# Reading a Nanobody Interface, One Edit at a Time

## The starting complex

The target is the regulator of nucleoside diphosphate kinase from Algoriphagus, possibly one domain of it. The binder is a nanobody, numbered here sequentially along its chain. Every structure in this chapter, and every verdict on binding drawn from one, is computed; nothing has been measured.

Target sequence: MKLQLKESDYLIIRSLITNSKTQIPLNEKLKLEEEIQKSRIIKDRNFPPDVVCLGCRVEILDLNSMIKNTLIIVLPEEARIKEQKVSLFAPLAIALLGEKEGQIIQWKVQRGTLRLKIIKVEQAVD

Starting binder sequence: DVQLVESGGGSVQAGGSLRLSCAASGRTSSILLFAWFRQAPGKEREFVVAINRRNGGASYADSVKGRFTISVDNAKDTVYLQMNSLKPEDTAVYYCAAIGRRRRSYGYRAYWGLGTQVTVSS

This is the structural model for those sequences.
């Protein structure tokens, strides 16, 4: 099954990538546009709790180094690297969006391809 | 919670104009952006327009660009959609939406109004 996209995330992403004032690199914009087009939109109350969405804390394991990293996916203006808050427009955040706990993603970097396992997804709750 | 109430829908002839309003109440300080979506019978809900309430940046679907204008009155927590040069293809239920920051966690929440009918006859 292709990506599951939370309805609120869809609304946010759609509004940002069509806004001429949004600063987003072309590659990331094209990737988000493609993912939106391929995704099944799920109402917020029905969204699976183990799928990465905006506002999630995500723990990933680099399968080569066995190093764990944690990040929180946030809006671009809220990005704070020292607090592990990574912009929705960052390449890693785009690669994680819509993926499920236990999945292994391949993330291309300049030195090759990293294999990252999604260990834990913690979605925002009220 | 945030509540959204649309008004201003109705019937007009092609070429006419309508102005939709959406009043937000509740935790309105949490709202980051407003949007309008529409849904015609038998079709999926489609994006019409969004506005960032802080910087006024607006995004329009190609099908409405130049004919529709979104604006926000931040003092009244109200968003407006001015619809000019209406076409029968604009017939739909129009839904106001807002994205708000959650109170106790990282994340965002979408709020939707109940919708208002717009009918454009030829």
């Amino acid at each position: 099954m292709k990506l599951q996209l939370k309805e609120s995330d869809y609304l946010i992403i759609r509004s940002l990538i069509t806004n001429s004032k949004t600063q987003i690199p072309l590659n990331e914009k094209l990737k988000l546009e493609e993912e939106i087009q391929k995704s099944r939109i799920i109402k917020d109350r029905n969204f699976p709790p183990d799928v990465v969405c905006l506002g999630c804390r995500v723990e990933i394991l680099d399968l080569n180094s066995m190093i764990k990293n944690t990040l929180i996916i946030v809006l671009p203006e809220e990005a704070r690297i020292k607090e592990q808050k990574v912009s929705l427009f960052a390449p890693l955040a785009i690669a994680l969006l819509g993926e499920k706990e236990g999945q292994i993603i391949q993330w291309k970097v300049q030195r090759g391809t990293l294999r990252l396992k999604i260990i834990k997804v913690e979605q925002a709750v009220d | 919670d945030v509540q959204l109430v649309e008004s201003g829908g109705g019937s007009v002839q092609a070429g006419g104009s309508l102005r939709l309003s959406c009043a937000a109440s509740g935790r309105t300080s949490s709202i980051l952006l407003f949007a309008w979506f529409r849904q015609a019978p038998g079709k999926e809900r489609e994006f019409v327009v969004a506005i960032n309430r802080r910087n006024g940046g607006a995004s329009y679907a190609d099908s409405v660009k130049g004919r529709f204008t979104i604006s926000v009155d931040n003092a009244k927590d109200t968003v407006y959609l001015q619809m000019n040069s209406l076409k029968p293809e604009d017939t739909a239920v129009y839904y106001c939406a807002a994205i708000g920051r959650r109170r106790r966690s990282y994340g965002y929440r979408a709020y939707w109004g109940l919708g208002t009918q717009v009918t454009v006859s030829s």

In the starting model, the nanobody's CDR3 supplies much of the contact. Its Ile99 and Tyr108 pack against nonpolar target residues, including Ile12. Its Arg101 forms a salt bridge with the target's Glu78, while Arg102 and Arg109 pair with the target's Asp126. CDR2 lies near the target's Ser15 to Lys21, where the binder's Ser59 forms hydrogen bonds. From the framework, Phe47 packs on the target's Arg14.

Each round makes one edit to the parent sequence, the best design so far. An edit is carried forward only if the predicted binding improves.

## CDR2 and the neighboring CDR1

The first round changes asparagine 55 to leucine, in CDR2. After this edit, the binder is predicted to hold on to the target more tightly than the parent sequence does, so leucine is carried forward. Asn55 offered a backbone hydrogen bond to the target's Lys21. Leu55 instead makes light contact with the target's Leu16, Asn19, Lys21 and Thr22. The larger nonpolar side chain probably helps by touching more of the surface, although two small contacts elsewhere, by Ala50 and Ser105, disappear.

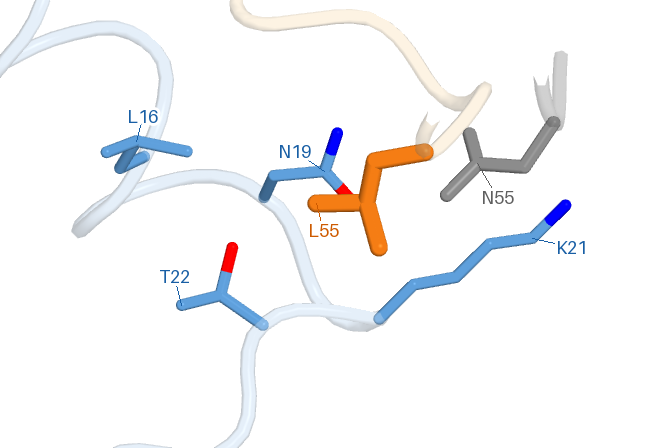
Asparagine 55 to leucine, with the old side chain in gray, the new one in orange and the target's Leu16, Asn19, Lys21 and Thr22 in blue. These views use one predicted model apiece and draw its polar contacts as dashes; the description keeps to bonds found in a majority of the models.

The next round turns to CDR1 and changes leucine 33 to tyrosine. It is through this edit that the binder's predicted affinity for the target falls, and Leu33 stays. Leu33 packs on the target's Leu11. Tyr33 packs on the target's Leu16 instead and adds a hydrogen bond to the target's Glu77. The new polar contact apparently does not repay the lost nonpolar one.

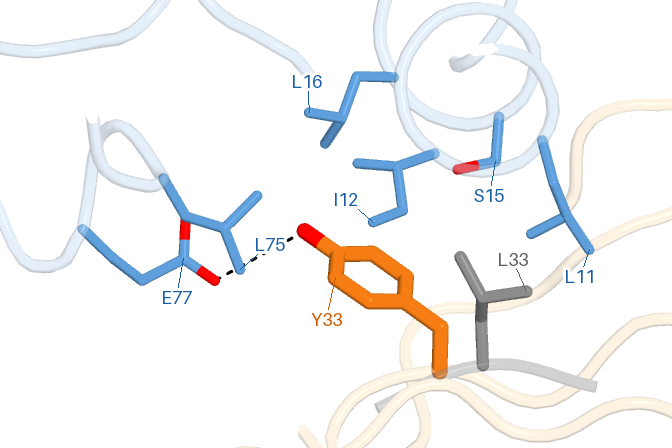
Leucine 33 to tyrosine, shown with the target's Leu11, Ile12, Ser15, Leu16, Leu75 and Glu77.

Back in CDR2, the following round changes leucine 55 to serine. With this edit present, the binder's hold on the target is expected to loosen, and Leu55 is kept. Of the four target residues that Leu55 touches, Ser55 reaches only Lys21, and lightly. Ala50 and Ser59 both gain packing on the target's Ser15, but this does not seem to make up for a smaller, more polar side chain at 55.

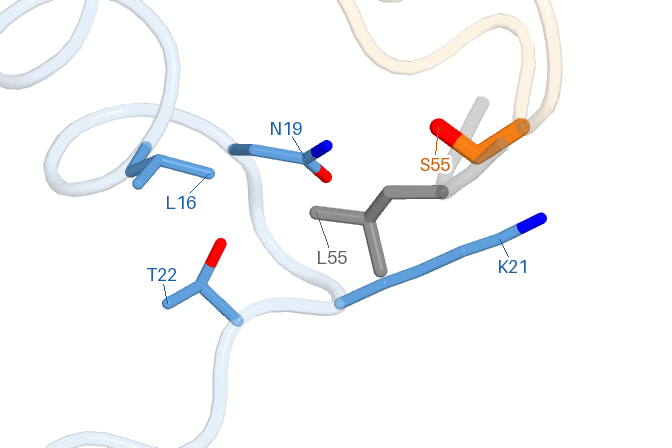
Leucine 55 to serine, shown with the target's Leu16, Asn19, Lys21 and Thr22.

## The glycines of CDR2

This round changes glycine 57 to tyrosine. The variant looks like a much worse binder than the parent sequence, by prediction, and it is set aside. Gly57 lightly touches the target's Asn19 and Lys21; Tyr57, for all its size, lightly touches only Asn19. Ala50 and Ser105 gain packing, while Ser59 loses its hydrogen bond to the target's Thr18. A bulky side chain that earns so little contact is probably a poor fit here.

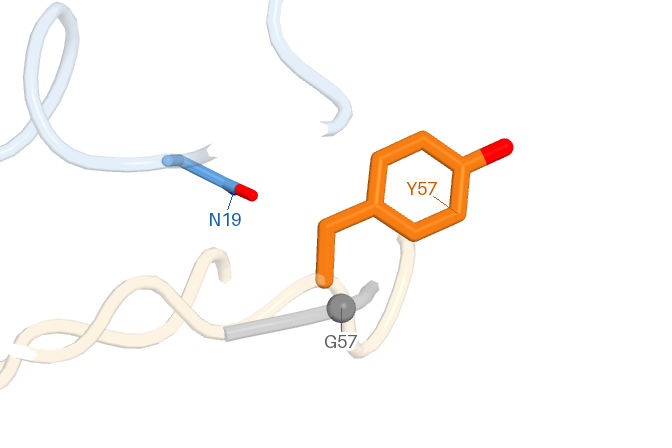
Glycine 57 to tyrosine, with the old binder laid onto the new pose and the target's Asn19 drawn.

Next door, glycine 56 changes to asparagine. After this edit, the binder is predicted to hold on to the target about as tightly as the parent sequence does, so glycine remains. Gly56 makes a backbone hydrogen bond to the target's Asn19, which Asn56 replaces with a light touch on the same residue. The contacts alone do not show why this loss costs so little.

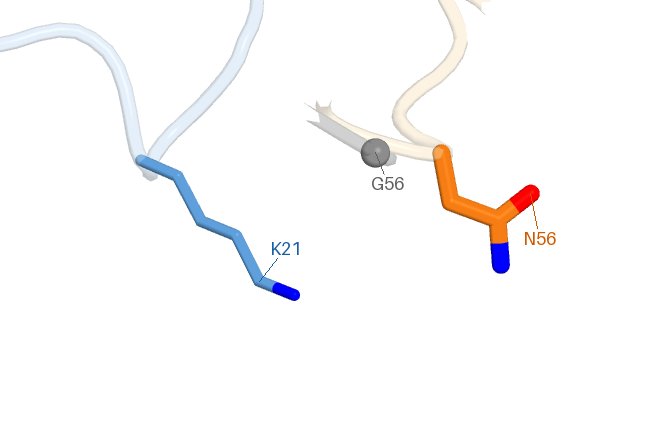
Glycine 56 to asparagine, shown with the target's Lys21.

Position 57 is now tried with a small side chain: glycine 57 to serine. Through this edit the binder's modelled affinity falls, and Gly57 stays. Ser57 gains a hydrogen bond to the target's Asn19, and Ser105 gains packing on the target's Ala124. Both look favorable on paper, so the contacts do not explain the decline.

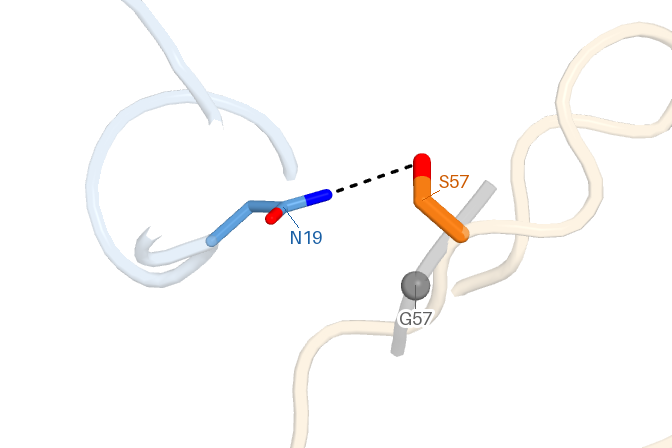
Glycine 57 to serine, shown with the target's Asn19.

## The middle of CDR3

In CDR3, arginine 103 changes to asparagine. With this edit in place, the binder's hold on the target is expected to stay about the same, and the parent sequence is unchanged. Arg103 only grazes the target's Asp126, and Asn103 has no steady contact at all. There was probably little here to lose.

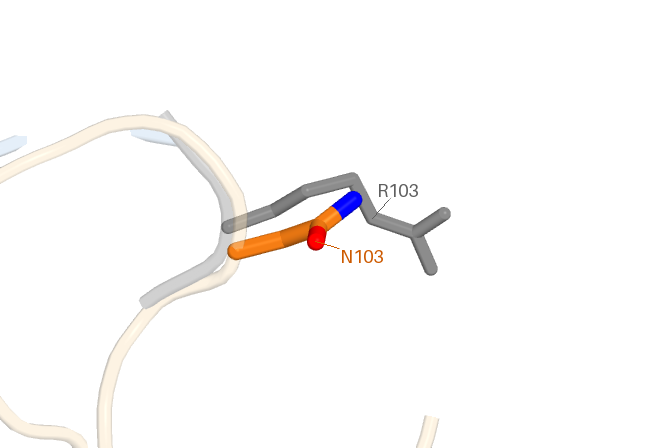
Arginine 103 to asparagine, with no target residue close enough to be drawn.

Three positions along, tyrosine 106 changes to glycine. The variant looks like neither a better nor a worse binder than the parent sequence, by prediction, so Tyr106 is retained. Tyr106 packs on the target's Ile72 and Lys85 and hydrogen-bonds to Lys85; Gly106 merely brushes Gly55 and Ala124. Elsewhere, Phe37 packs on the target's Glu7, and Ser59 and Tyr60 gain hydrogen bonds to the target's Arg14. These gains may offset the loss of a large side chain.

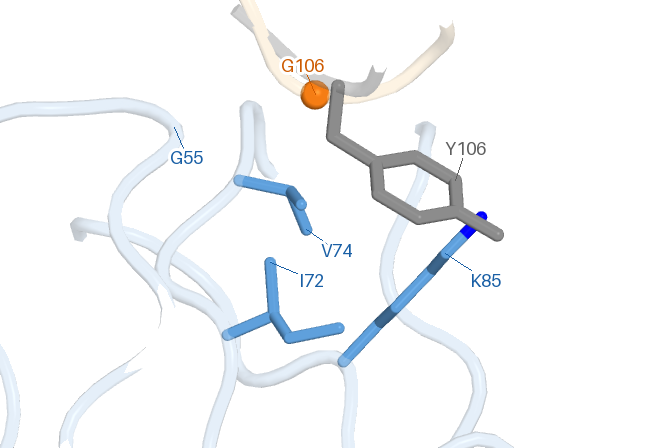
Tyrosine 106 to glycine, shown with the target's Gly55, Ile72, Val74 and Lys85.

## CDR2 and CDR1 again

Glycine 56 now changes to phenylalanine. After this edit, the binder is predicted to hold on to the target more loosely than the parent sequence does, and glycine stays. Phe56 finds no steady contact, and the backbone hydrogen bond to the target's Asn19 is gone. Phe47 gains packing on the target's Tyr10, but Tyr108 loses its hydrogen bond to the backbone of the target's Leu75. A large nonpolar side chain without a partner probably adds little here.

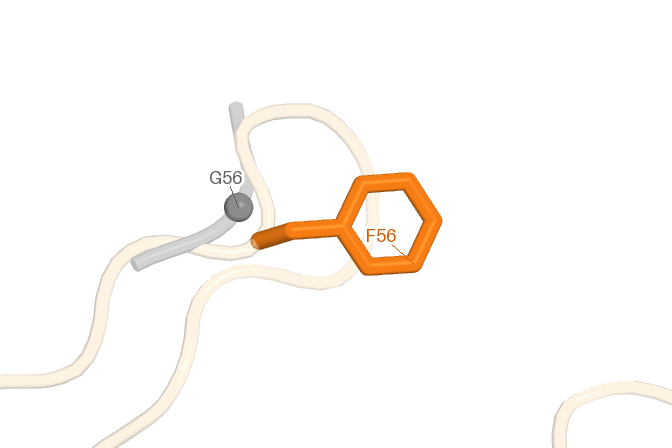
Glycine 56 to phenylalanine, with the old binder laid onto the new pose and no target residue close enough to be drawn.

In CDR1, leucine 32 changes to tyrosine. Through this edit the binder's predicted affinity for the target rises, and Tyr32 joins Leu55 in the parent sequence. Leu32 only grazed the target's Leu75. Tyr32 packs on the target's Ile12 and Leu75 and hydrogen-bonds to its Glu77. Tyrosine probably suits this spot because it is both aromatic and able to form a polar contact. In CDR3, Ser105 and Tyr106 gain packing, and Tyr108 trades one hydrogen bond for another.

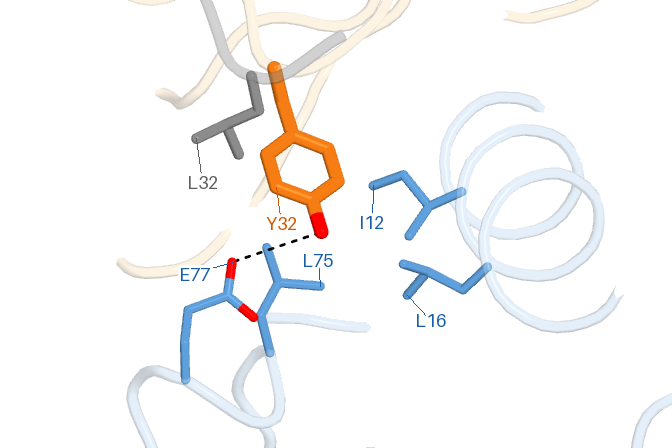
Leucine 32 to tyrosine, shown with the target's Ile12, Leu16, Leu75 and Glu77.

## The end of CDR3, and CDR1 once more

Near the end of CDR3, alanine 110 changes to glutamate. With this edit present, the binder's hold on the target is expected to tighten, and Glu110 is carried forward. Ala110 packed on the target's Ser8 and made a backbone hydrogen bond to its Asp44. Glu110 keeps that bond, adds one from its side chain to the backbone of Asp44, and packs on Glu7 and Asp44. Both of those are acidic, so like charges sit close together; the longer side chain's added contacts apparently outweigh the repulsion. Leu33 and Phe47 also gain packing on the target's Leu11.

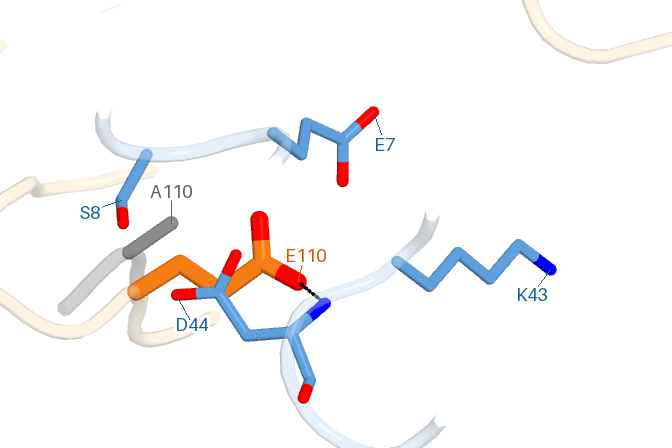
Alanine 110 to glutamate, shown with the target's Glu7, Ser8, Lys43 and Asp44.

Position 32 is revisited, with tyrosine 32 to arginine. The variant looks like a much worse binder than the parent sequence, by prediction, and Tyr32 stays. Arg32 forms a salt bridge with the target's Glu77 but gives up the packing on Ile12 and Leu75. Asn52, Arg54 and Tyr108 also lose polar contacts. A charge probably cannot stand in for an aromatic ring beside these nonpolar residues.

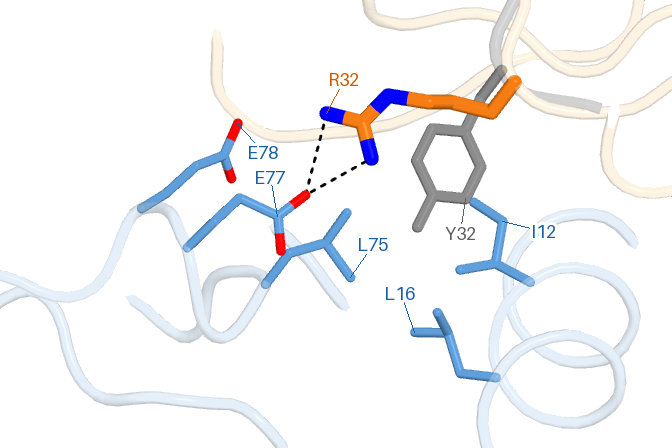
Tyrosine 32 to arginine, shown with the target's Ile12, Leu16, Leu75, Glu77 and Glu78.

## The arginine, the serine and CDR2

Arginine 101 in CDR3 changes to threonine. After this edit, the binder is predicted to hold on to the target far more loosely than the parent sequence does, and arginine is kept. Arg101 forms a salt bridge with the target's Glu78; Thr101, which is uncharged, cannot, and makes no steady contact. Tyr106 loses its packing on Glu78, and Tyr108 its backbone hydrogen bond to the target's Lys6.

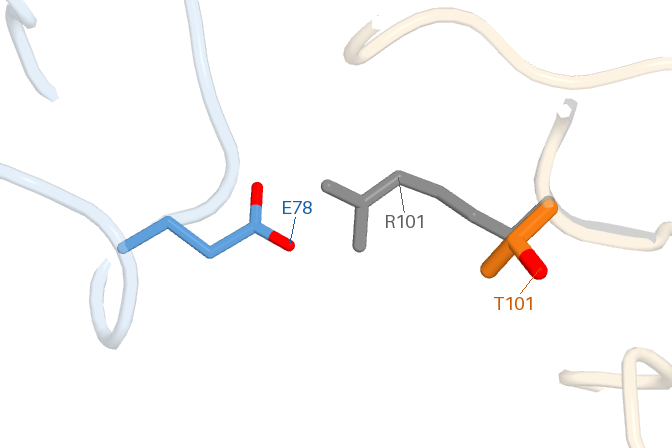
Arginine 101 to threonine, shown with the target's Glu78.

Serine 105, also in CDR3, changes to threonine. Through this edit the binder's modelled affinity holds steady, and serine remains. Ser105 lightly touches the target's Ala124 and Val125, while Thr105 packs on Ala124. The slightly larger side chain probably adds too little contact to matter.

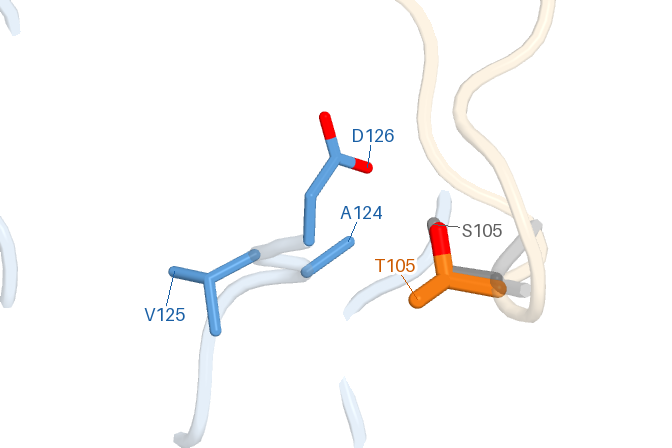
Serine 105 to threonine, shown with the target's Ala124, Val125 and Asp126.

Position 101 is tried again, with arginine 101 to tyrosine. With this edit present, the binder's hold on the target is expected to loosen greatly, and Arg101 stays. Tyr101 only grazes the target's Leu75, Glu77 and Glu78. Tyr108 gains a hydrogen bond to Glu78 but loses the one to Lys6, and Tyr106 loses packing on Val74 and Glu78. Size without positive charge seems not to replace the salt bridge.

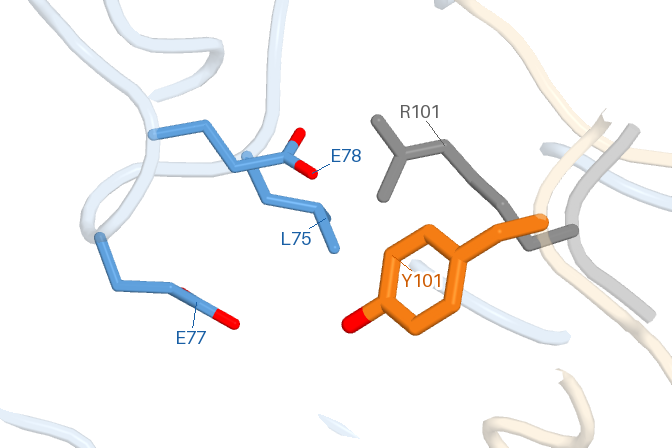
Arginine 101 to tyrosine, shown with the target's Leu75, Glu77 and Glu78.

Finally, leucine 55 changes to threonine. The variant looks like a much worse binder than the parent sequence, by prediction, and Leu55 is kept. In the current parent sequence, Leu55 packs on the target's Asn19 and makes a backbone hydrogen bond to Lys21; Thr55 only grazes Lys21. Ser59 gains packing on Thr18, but Asn52, Arg54 and Gly56 lose polar contacts. The smaller, more polar side chain probably holds this surface less well.

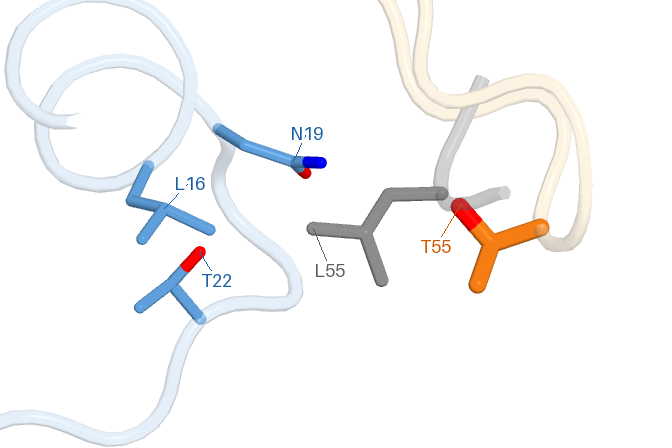
Leucine 55 to threonine, shown with the target's Leu16, Asn19 and Thr22.

## The final complex

The best design carries three edits: asparagine 55 to leucine, leucine 32 to tyrosine and alanine 110 to glutamate. It is predicted to bind far better than the starting design, though the modelled interface earns only moderate confidence.

Final binder sequence: DVQLVESGGGSVQAGGSLRLSCAASGRTSSIYLFAWFRQAPGKEREFVVAINRRLGGASYADSVKGRFTISVDNAKDTVYLQMNSLKPEDTAVYYCAAIGRRRRSYGYREYWGLGTQVTVSS

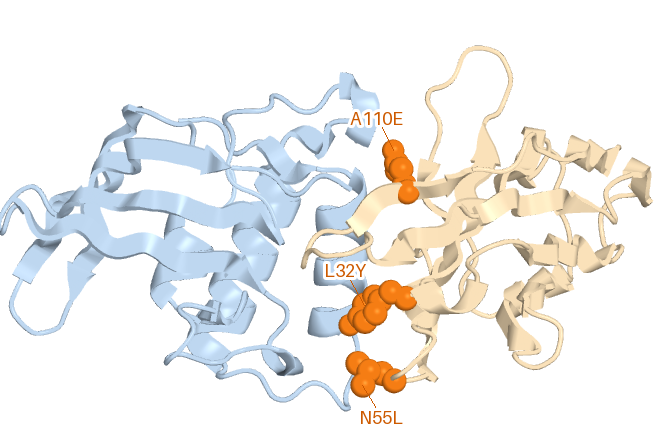
The whole final complex, with the target in pale blue, the binder in pale orange and the side chains that differ from the start as orange spheres.

## What this target wants from a binder

The predictions favor an aromatic side chain with a polar group at position 32, where tyrosine surpasses both leucine and arginine beside the target's Ile12, Leu75 and Glu77. At 33 they favor leucine over tyrosine. At 55 they favor leucine over asparagine, serine and threonine, which points to a nonpolar side chain of fair size.

Position 101 calls for arginine opposite the target's Glu78, since neither threonine nor tyrosine serves. At 110, glutamate is favored over alanine despite its acidic neighbors, though no other side chain was tried there.

Some positions are best left small. Glycine is preferred at 57 over both serine and tyrosine; at 56, asparagine is tolerated but phenylalanine is not. Positions 103, 105 and 106 appear more forgiving, each on the evidence of a single substitution, and the one at 106 was tried before Tyr32 and Glu110 were in place.

The broader caution is that a new hydrogen bond or salt bridge does not guarantee a gain. Tyrosine at 33, serine at 57 and arginine at 32 each add one, and each is predicted to weaken binding.